# Fitting a nanobody to a Sel1 repeat

The target, a Sel1 repeat from Budvicia aquatica, poses a problem of mixed chemistry. Its helices expose leucine, isoleucine, methionine and aromatic side chains, interspersed with acids, histidines and basic residues. A binder has to cover the greasy surface without burying polar groups that then lack a partner.

Target sequence: MNNPDINLSTILSDVFKKTSKKAEQGNADEQFHLGIMYVMGHGTDRDFTKARLWFEKAANQDNSLAKTAVAYLDKINPVA

Starting nanobody (VHH): QVQLQESGGGLVQAGGSLRLSCAASGSSISHYSVDWDRQAPGKQRELVATITSGGRAEYADSVKGRFTISRDNAKNTVYLQMNSLKPEDTAVYYCNAYGRPRGGPFLFYWGQGTQVTVSS

Computed backbone of the complex, before any changes:
Amino acid sequence: MNNPDINLSTILSDVFKKTSKKAEQGNADEQFHLGIMYVMGHGTDRDFTKARLWFEKAANQDNSLAKTAVAYLDKINPVA
Amino acid sequence: QVQLQESGGGLVQAGGSLRLSCAASGSSISHYSVDWDRQAPGKQRELVATITSGGRAEYADSVKGRFTISRDNAKNTVYLQMNSLKPEDTAVYYCNAYGRPRGGPFLFYWGQGTQVTVSS
């Protein structure tokens, strides 16, 4: 069924690395995706502070999903 | 726009089975990956299983061999079959849909959650 040599941890780590690289290069869509990965702990430890920072970077580039993601994040996990 | 509705949770004795459903409305789920996550009281949310838009499934080690994720695009629904349930499987289970339909922007949709309680 599944490839026994590939697991969720390995797949998510690879996606995180690729998404991080593109987000650091300024791609707003990848910045939004990276923010989601920090919210969910996909390929990284959950970190709502970093998630918000990446959403803000994407929102400053007019990514509309990132603009709403901060409000959604506050609803599901209102953190400092 | 996709709205997600989980169902199928409940109380079950250890060793039992449940099947969770994640029904999507508004748009087709067929282009999205779907995750099942869970969160027990006092614990961090953890990824349980994922299924890609192409049907490839992956599992957390703690559920491998016991849980099966599947999709039925005709019913616009993703399932989590949970067998051999243990008290440590007790949690709220969430489905999430995400991806880049037709190569577009990254999208993410959040489910509402359904409670699963496994009694010893």

Residues are numbered sequentially along each chain, not by an antibody scheme. All structures and binding effects here come from computer modelling, not from measurement.

At the start, the binder's CDR3 loop lies across target Phe32, His33, Ile36 and Met40, while CDR2 meets target Leu8 and Ile11. Every swap is made in the binder, on the best design so far.

## Round 1: Arg100Tyr

With Arg100Tyr, the predicted interaction with the target suffers. In CDR3, Arg100 forms salt bridges with target Asp29 and Glu30. Tyrosine packs against Glu30 and hydrogen-bonds to it and to target His33, but it carries no charge. Neutral hydrogen bonds seem a poor trade for a cation beside neighbouring acids, so arginine stays.

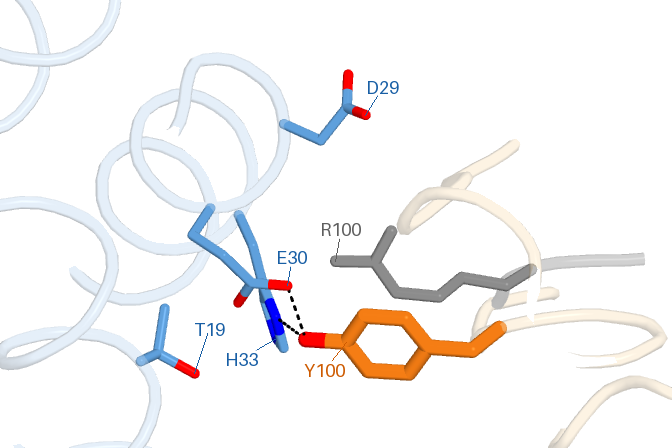
Arg100Tyr near target Asp29, Glu30 and His33, with the old side chain in gray, the new one in orange and target residues in blue. Only one of the repeated predictions is pictured each time, with dashes for its possible hydrogen bonds; the text goes by what most predictions agree on, which may be fewer bonds.

## Round 2: Asn96Val

The binder with Asn96Val should, by prediction, bind more avidly than the best design so far. Asn96, at the base of CDR3, only grazes target Met40, whereas valine packs against it. A small hydrocarbon side chain plausibly suits methionine better than an amide that must shed water.

The pose also shifts. Binder Asp37 gains a salt bridge with target Arg46, and binder Arg45 hydrogen-bonds to target Tyr72 and packs against Ile76. Binder Leu47 and Leu107 lose their contacts with target Leu8 and Leu65, respectively. The benefit may therefore come partly from the new seating. Val96 is carried forward.

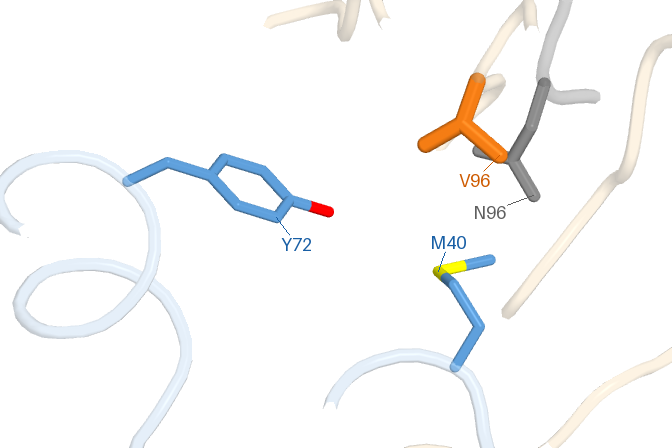
Asn96Val beside target Met40 and Tyr72.

## Round 3: Phe106Tyr

The Phe106Tyr variant is predicted to be a weaker binder than the best design so far. Phe106, in CDR3, packs against target Phe32, His33 and Ile36, and its backbone hydrogen-bonds to Asp29. Tyrosine keeps all of this, and its hydroxyl finds no target partner. The contacts do not explain the loss, and the swap is dropped.

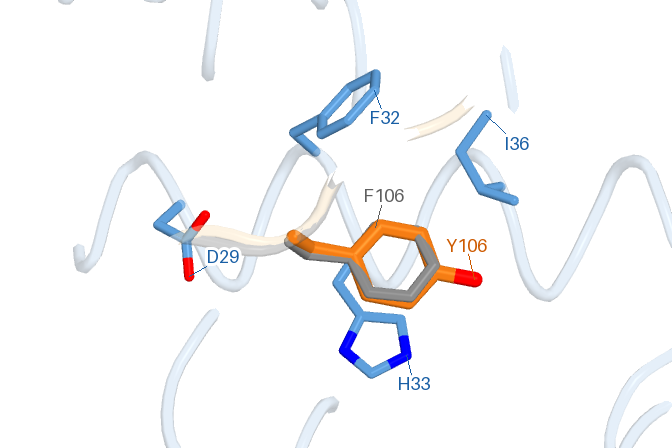
Phe106Tyr among target Asp29, Phe32, His33 and Ile36.

## Round 4: Glu58Lys

The Glu58Lys variant is predicted to show much weaker binding than the best design so far. Both side chains at this CDR2 position pack against target Leu8, so the charge reversal earns no new contact. Elsewhere, binder Asp35 loses its hydrogen bond to target His42. That loss may contribute, though its link to the swap is unclear. Glutamate is retained.

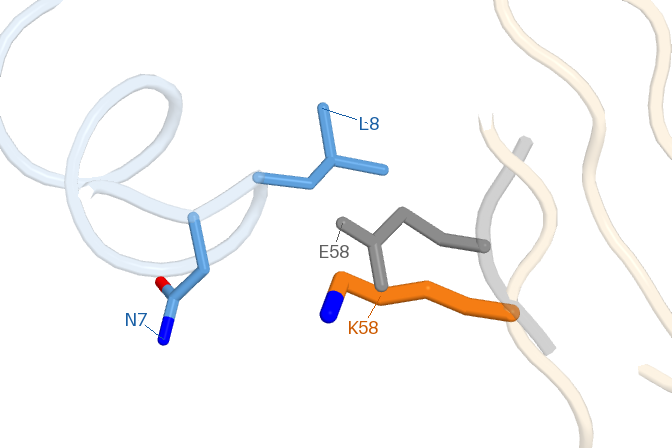
Glu58Lys beside target Asn7 and Leu8.

## Round 5: Thr50Met

The modelled interaction benefits from Thr50Met. In CDR2, the short Thr50 reaches only target Leu8. Methionine keeps that contact and extends to target Leu12 and His42, while binder Thr52 also settles against Leu8. A long, flexible, nonpolar side chain appears to fill space that threonine leaves open between the leucines and the histidine loop. Met50 joins Val96 in the best design so far.

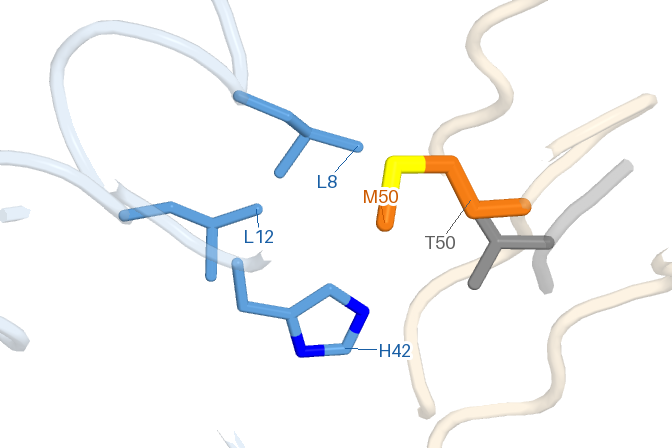
Thr50Met with target Leu8, Leu12 and His42.

## Round 6: Glu58Thr and Phe106Gln

The binder with Glu58Thr and Phe106Gln is expected to bind far less avidly than the best design so far. Beforehand, Glu58 rests on target Leu8 and Phe106 on target Phe32, His33 and Ile36. The variant cannot be placed reliably on the target, so there are no new contacts to read. Trading a ring for a polar amide could be costly on that patch, but the swaps cannot be judged separately. Neither is kept.

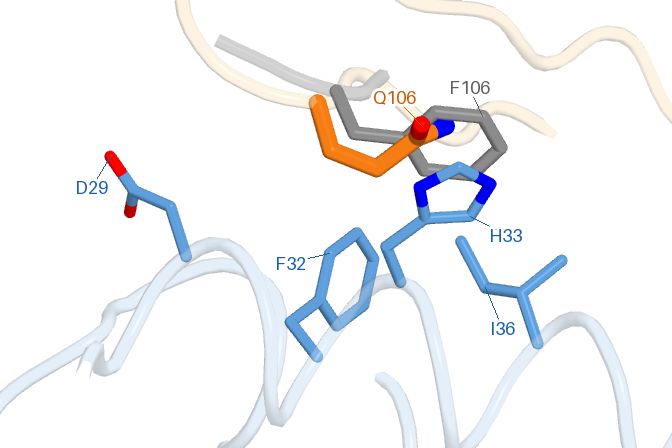
Phe106Gln with target Asp29, Phe32, His33 and Ile36.

## Round 7: Phe106Trp

The Phe106Trp variant is computed to be a much weaker binder than the best design so far. Tryptophan keeps the backbone bond to target Asp29 and the packing on Phe32 and His33. It gains a hydrogen bond to His33 but loses Ile36, and binder Arg100 gives up its own hydrogen bond to His33.

Other contacts appear: binder Tyr98 packs against target Ile36 and hydrogen-bonds to His42, and binder Arg45 meets target Phe48. These evidently do not compensate. The larger ring probably fits poorly and rearranges its neighbours, so phenylalanine stays.

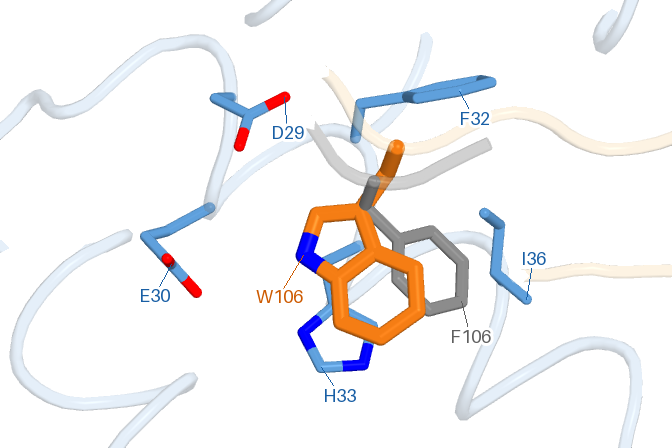
Phe106Trp among target Asp29, Glu30, Phe32, His33 and Ile36.

## Round 8: Asp35Thr and Phe106Met

The variant with Asp35Thr and Phe106Met is expected to bind far more weakly than the best design so far. Asp35, in CDR1, packs against target Met40 and hydrogen-bonds to His42. Threonine lacks its carboxylate, and methionine lacks the flat face that Phe106 offers to target Phe32 and His33. No dependable pose emerges, and either swap could be responsible. Both are set aside.

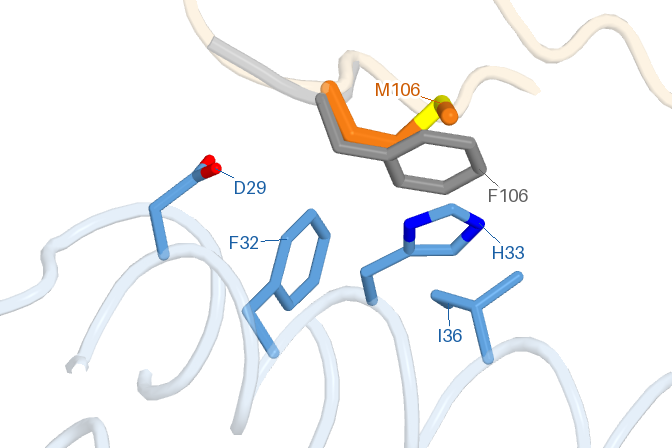
Phe106Met, with the variant overlaid on the earlier design's pose, near target Asp29, Phe32, His33 and Ile36.

## Round 9: Tyr98Ser and Arg100Ser

With Tyr98Ser and Arg100Ser, the predicted interaction suffers greatly. In CDR3, Tyr98 packs against target His42, which serine scarcely reaches. Arg100 engages target Asp29, Glu30 and His33, whereas Ser100 makes no lasting contact. The backbone bond from binder Phe106 to target Asp29 also goes. Serine seems too short to do either job, although the cost cannot be divided between the swaps. The pair is dropped.

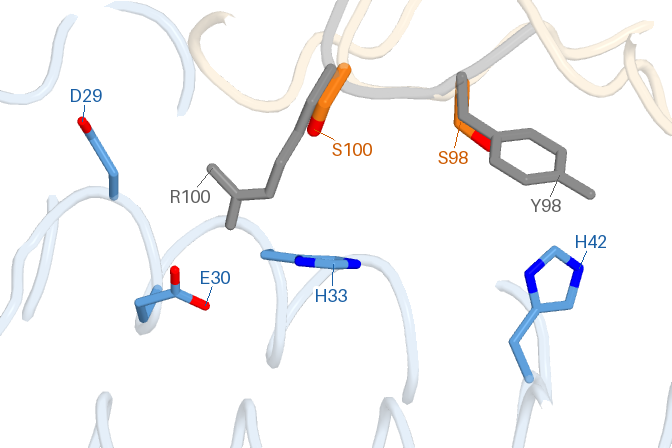
Tyr98Ser and Arg100Ser with target Asp29, Glu30, His33 and His42.

## Round 10: Phe106Asn

The binder with Phe106Asn is predicted to bind much less avidly than the best design so far. Phenylalanine covers target Phe32, His33 and Ile36, but with asparagine the model finds no convincing bound arrangement. Because this swap stands alone, it points directly at position 106. A small polar amide probably cannot replace the ring's broad nonpolar surface, and Phe106 remains.

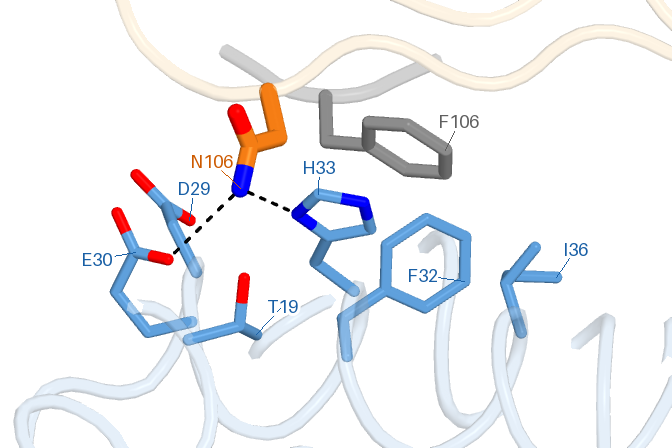
Phe106Asn near target Asp29, Glu30, Phe32, His33 and Ile36.

## Round 11: Thr52Pro

As modelled, Thr52Pro makes a far weaker binder than the best design so far. Threonine and proline both pack against target Leu8, so the contacts offer no explanation. Proline removes a backbone NH and restricts the chain's geometry, which might strain CDR2. Threonine is kept.

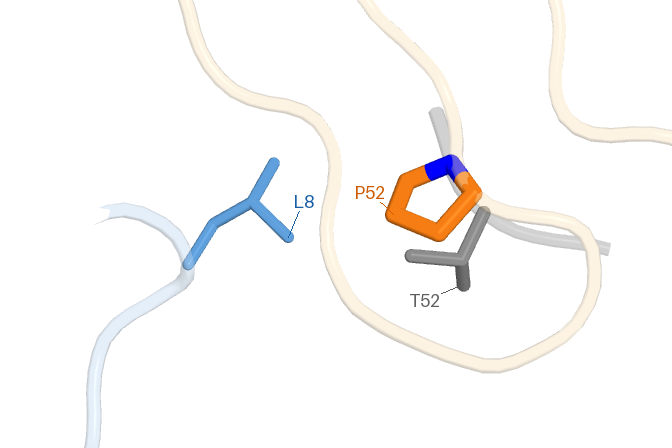
Thr52Pro beside target Leu8.

## Round 12: Glu58Tyr

The Glu58Tyr variant is expected to show much weaker binding than the best design so far. Tyrosine packs against target Leu8, as glutamate does, and adds no hydrogen bond. Meanwhile, binder Thr52 loses its contact with that leucine. The bulky ring may crowd this part of CDR2, and the swap is not kept.

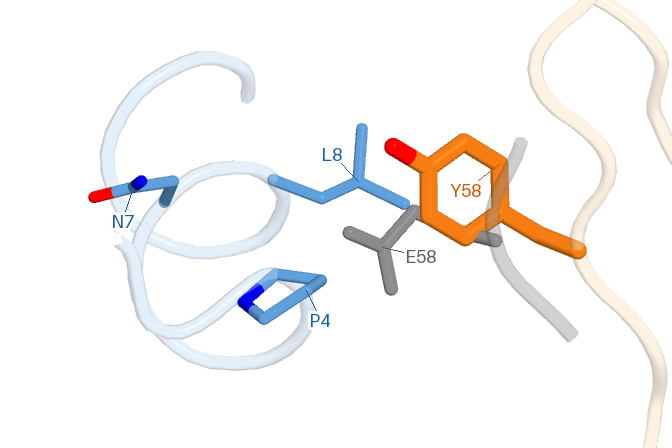
Glu58Tyr near target Pro4, Asn7 and Leu8.

## Round 13: Ala57Thr and Glu58Lys

The predicted interaction benefits from Ala57Thr and Glu58Lys together. In CDR2, Ala57 has no consistent target contact, and threonine only brushes target Pro4, Asp5 and Leu8. Where Glu58 meets just Leu8, lysine also packs against Asp5 and hydrogen-bonds to target Ser9. Its hydrocarbon stem suits the leucine, and its positive tip is a reasonable neighbour for an acid.

The same lysine was predicted to be very costly in round 4, when both Met50 and Thr57 were absent. Either might help position it, so neither of this round's swaps earns the credit alone. Both are carried forward.

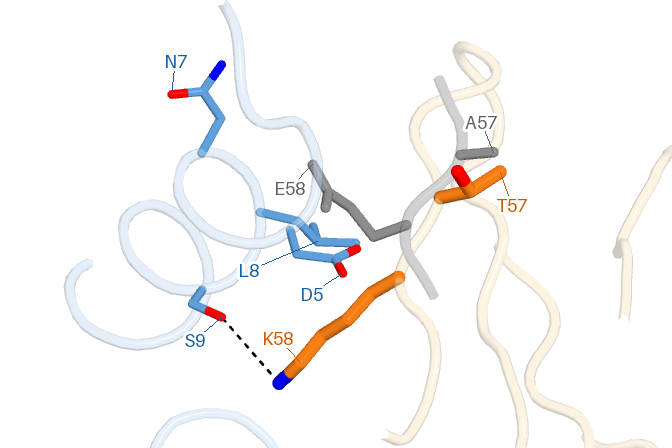
Ala57Thr and Glu58Lys with target Asp5, Asn7, Leu8 and Ser9.

## Round 14: Lys58Ile

The binder with Lys58Ile is expected to bind less avidly than the best design so far. Isoleucine preserves the packing against target Asp5 and Leu8, but it has no charge and cannot hydrogen-bond to Ser9. In this setting, lysine's polar tip appears to add something that packing alone does not. Lys58 stays.

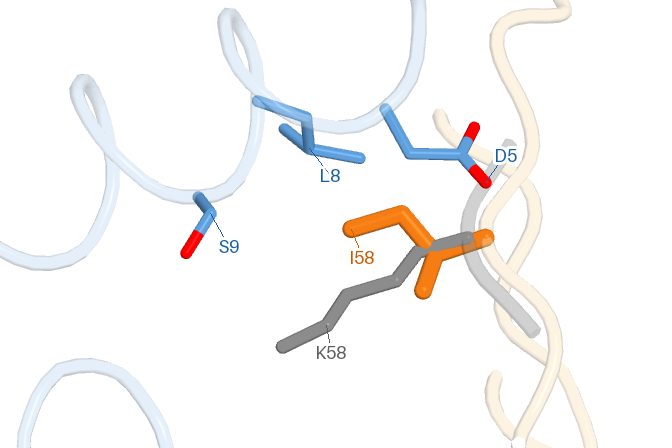
Lys58Ile beside target Asp5, Leu8 and Ser9.

## Round 15: Pro105Lys and Phe106Tyr

The variant with Pro105Lys and Phe106Tyr is about the same as the best design so far in predicted binding. Pro105, in CDR3, skims target Asp29. Lysine skims Asp29 and Leu65 without forming a salt bridge. Tyr106 reproduces phenylalanine's backbone bond to Asp29 and its packing on target Phe32, His33 and Ile36. With no clear gain, neither swap is adopted.

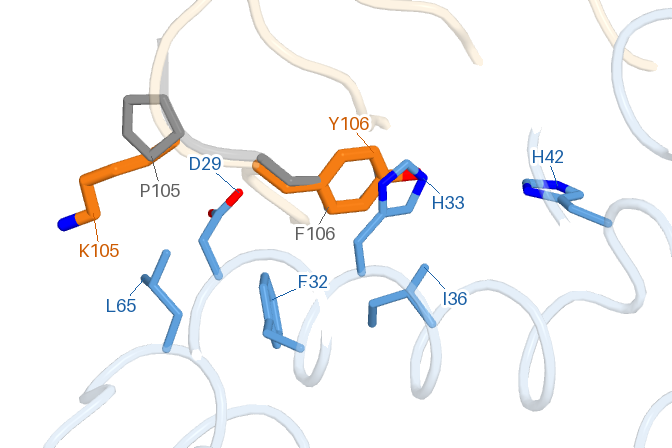
Pro105Lys and Phe106Tyr with target Asp29, Phe32, His33, Ile36 and Leu65.

## Round 16: Phe106Tyr

The Phe106Tyr variant is computed to bind about on par with the best design so far. Tyrosine again matches phenylalanine's contacts with target Asp29, Phe32, His33 and Ile36, although binder Arg45 loses its backbone hydrogen bond to target Arg46. Comparison with round 15 suggests that Pro105Lys matters little. The predicted penalty of round 3 does not recur, so the hydroxyl seems tolerable in some settings but helpful in none tried. Phe106 is retained.

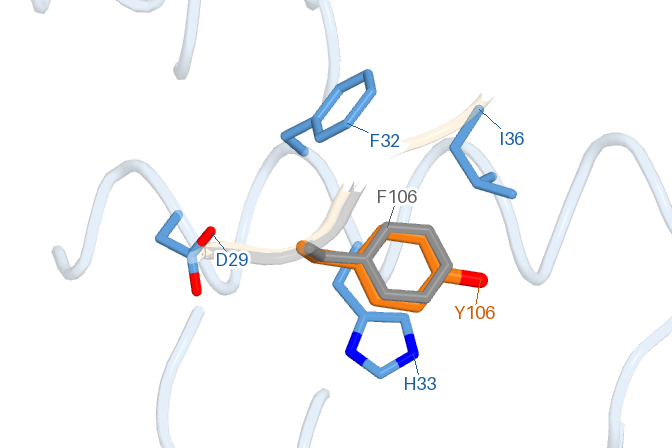
Phe106Tyr against target Asp29, Phe32, His33 and Ile36.

## The final design

The best design overall comes from round 13 and carries Thr50Met, Ala57Thr, Glu58Lys and Asn96Val. It is predicted to bind far better than the starting nanobody, and its interface is modelled with confidence.

Final sequence: QVQLQESGGGLVQAGGSLRLSCAASGSSISHYSVDWDRQAPGKQRELVAMITSGGRTKYADSVKGRFTISRDNAKNTVYLQMNSLKPEDTAVYYCVAYGRPRGGPFLFYWGQGTQVTVSS

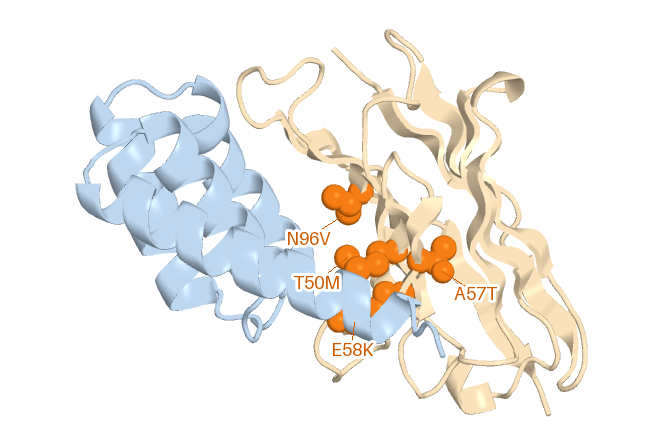
The whole final complex, with the target in pale blue, the binder in pale orange and side chains that differ from the start as orange spheres.

## What this target wants from a binder

On the CDR3 side, the predictions favor phenylalanine at binder position 106, covering target Phe32, His33 and Ile36, and arginine at 100, pairing with target Asp29 and Glu30. They favor a small nonpolar valine at 96 against target Met40, beside the packing supplied by binder Phe108.

In CDR2, they favor a long nonpolar methionine at 50, spanning target Leu8, Leu12 and His42, with Thr52 alongside. Lysine at 58 is favored where it reaches target Asp5 and Ser9, which it does in the design that also carries Met50 and Thr57.

Binder Asp35 and Tyr98 engage target His42, though neither was varied alone. The framework adds salt bridges from Asp37 to target Arg46 and from Lys64 to target Asp5, while Arg45 and Trp110 meet target Tyr72.

The predictions argue against a small polar residue or an oversized ring at 106, loss of the positive charge at 100, proline at 52, and tyrosine or isoleucine at 58. They favor nonpolar side chains that fill open space while leaving the neighbouring charge pairs intact.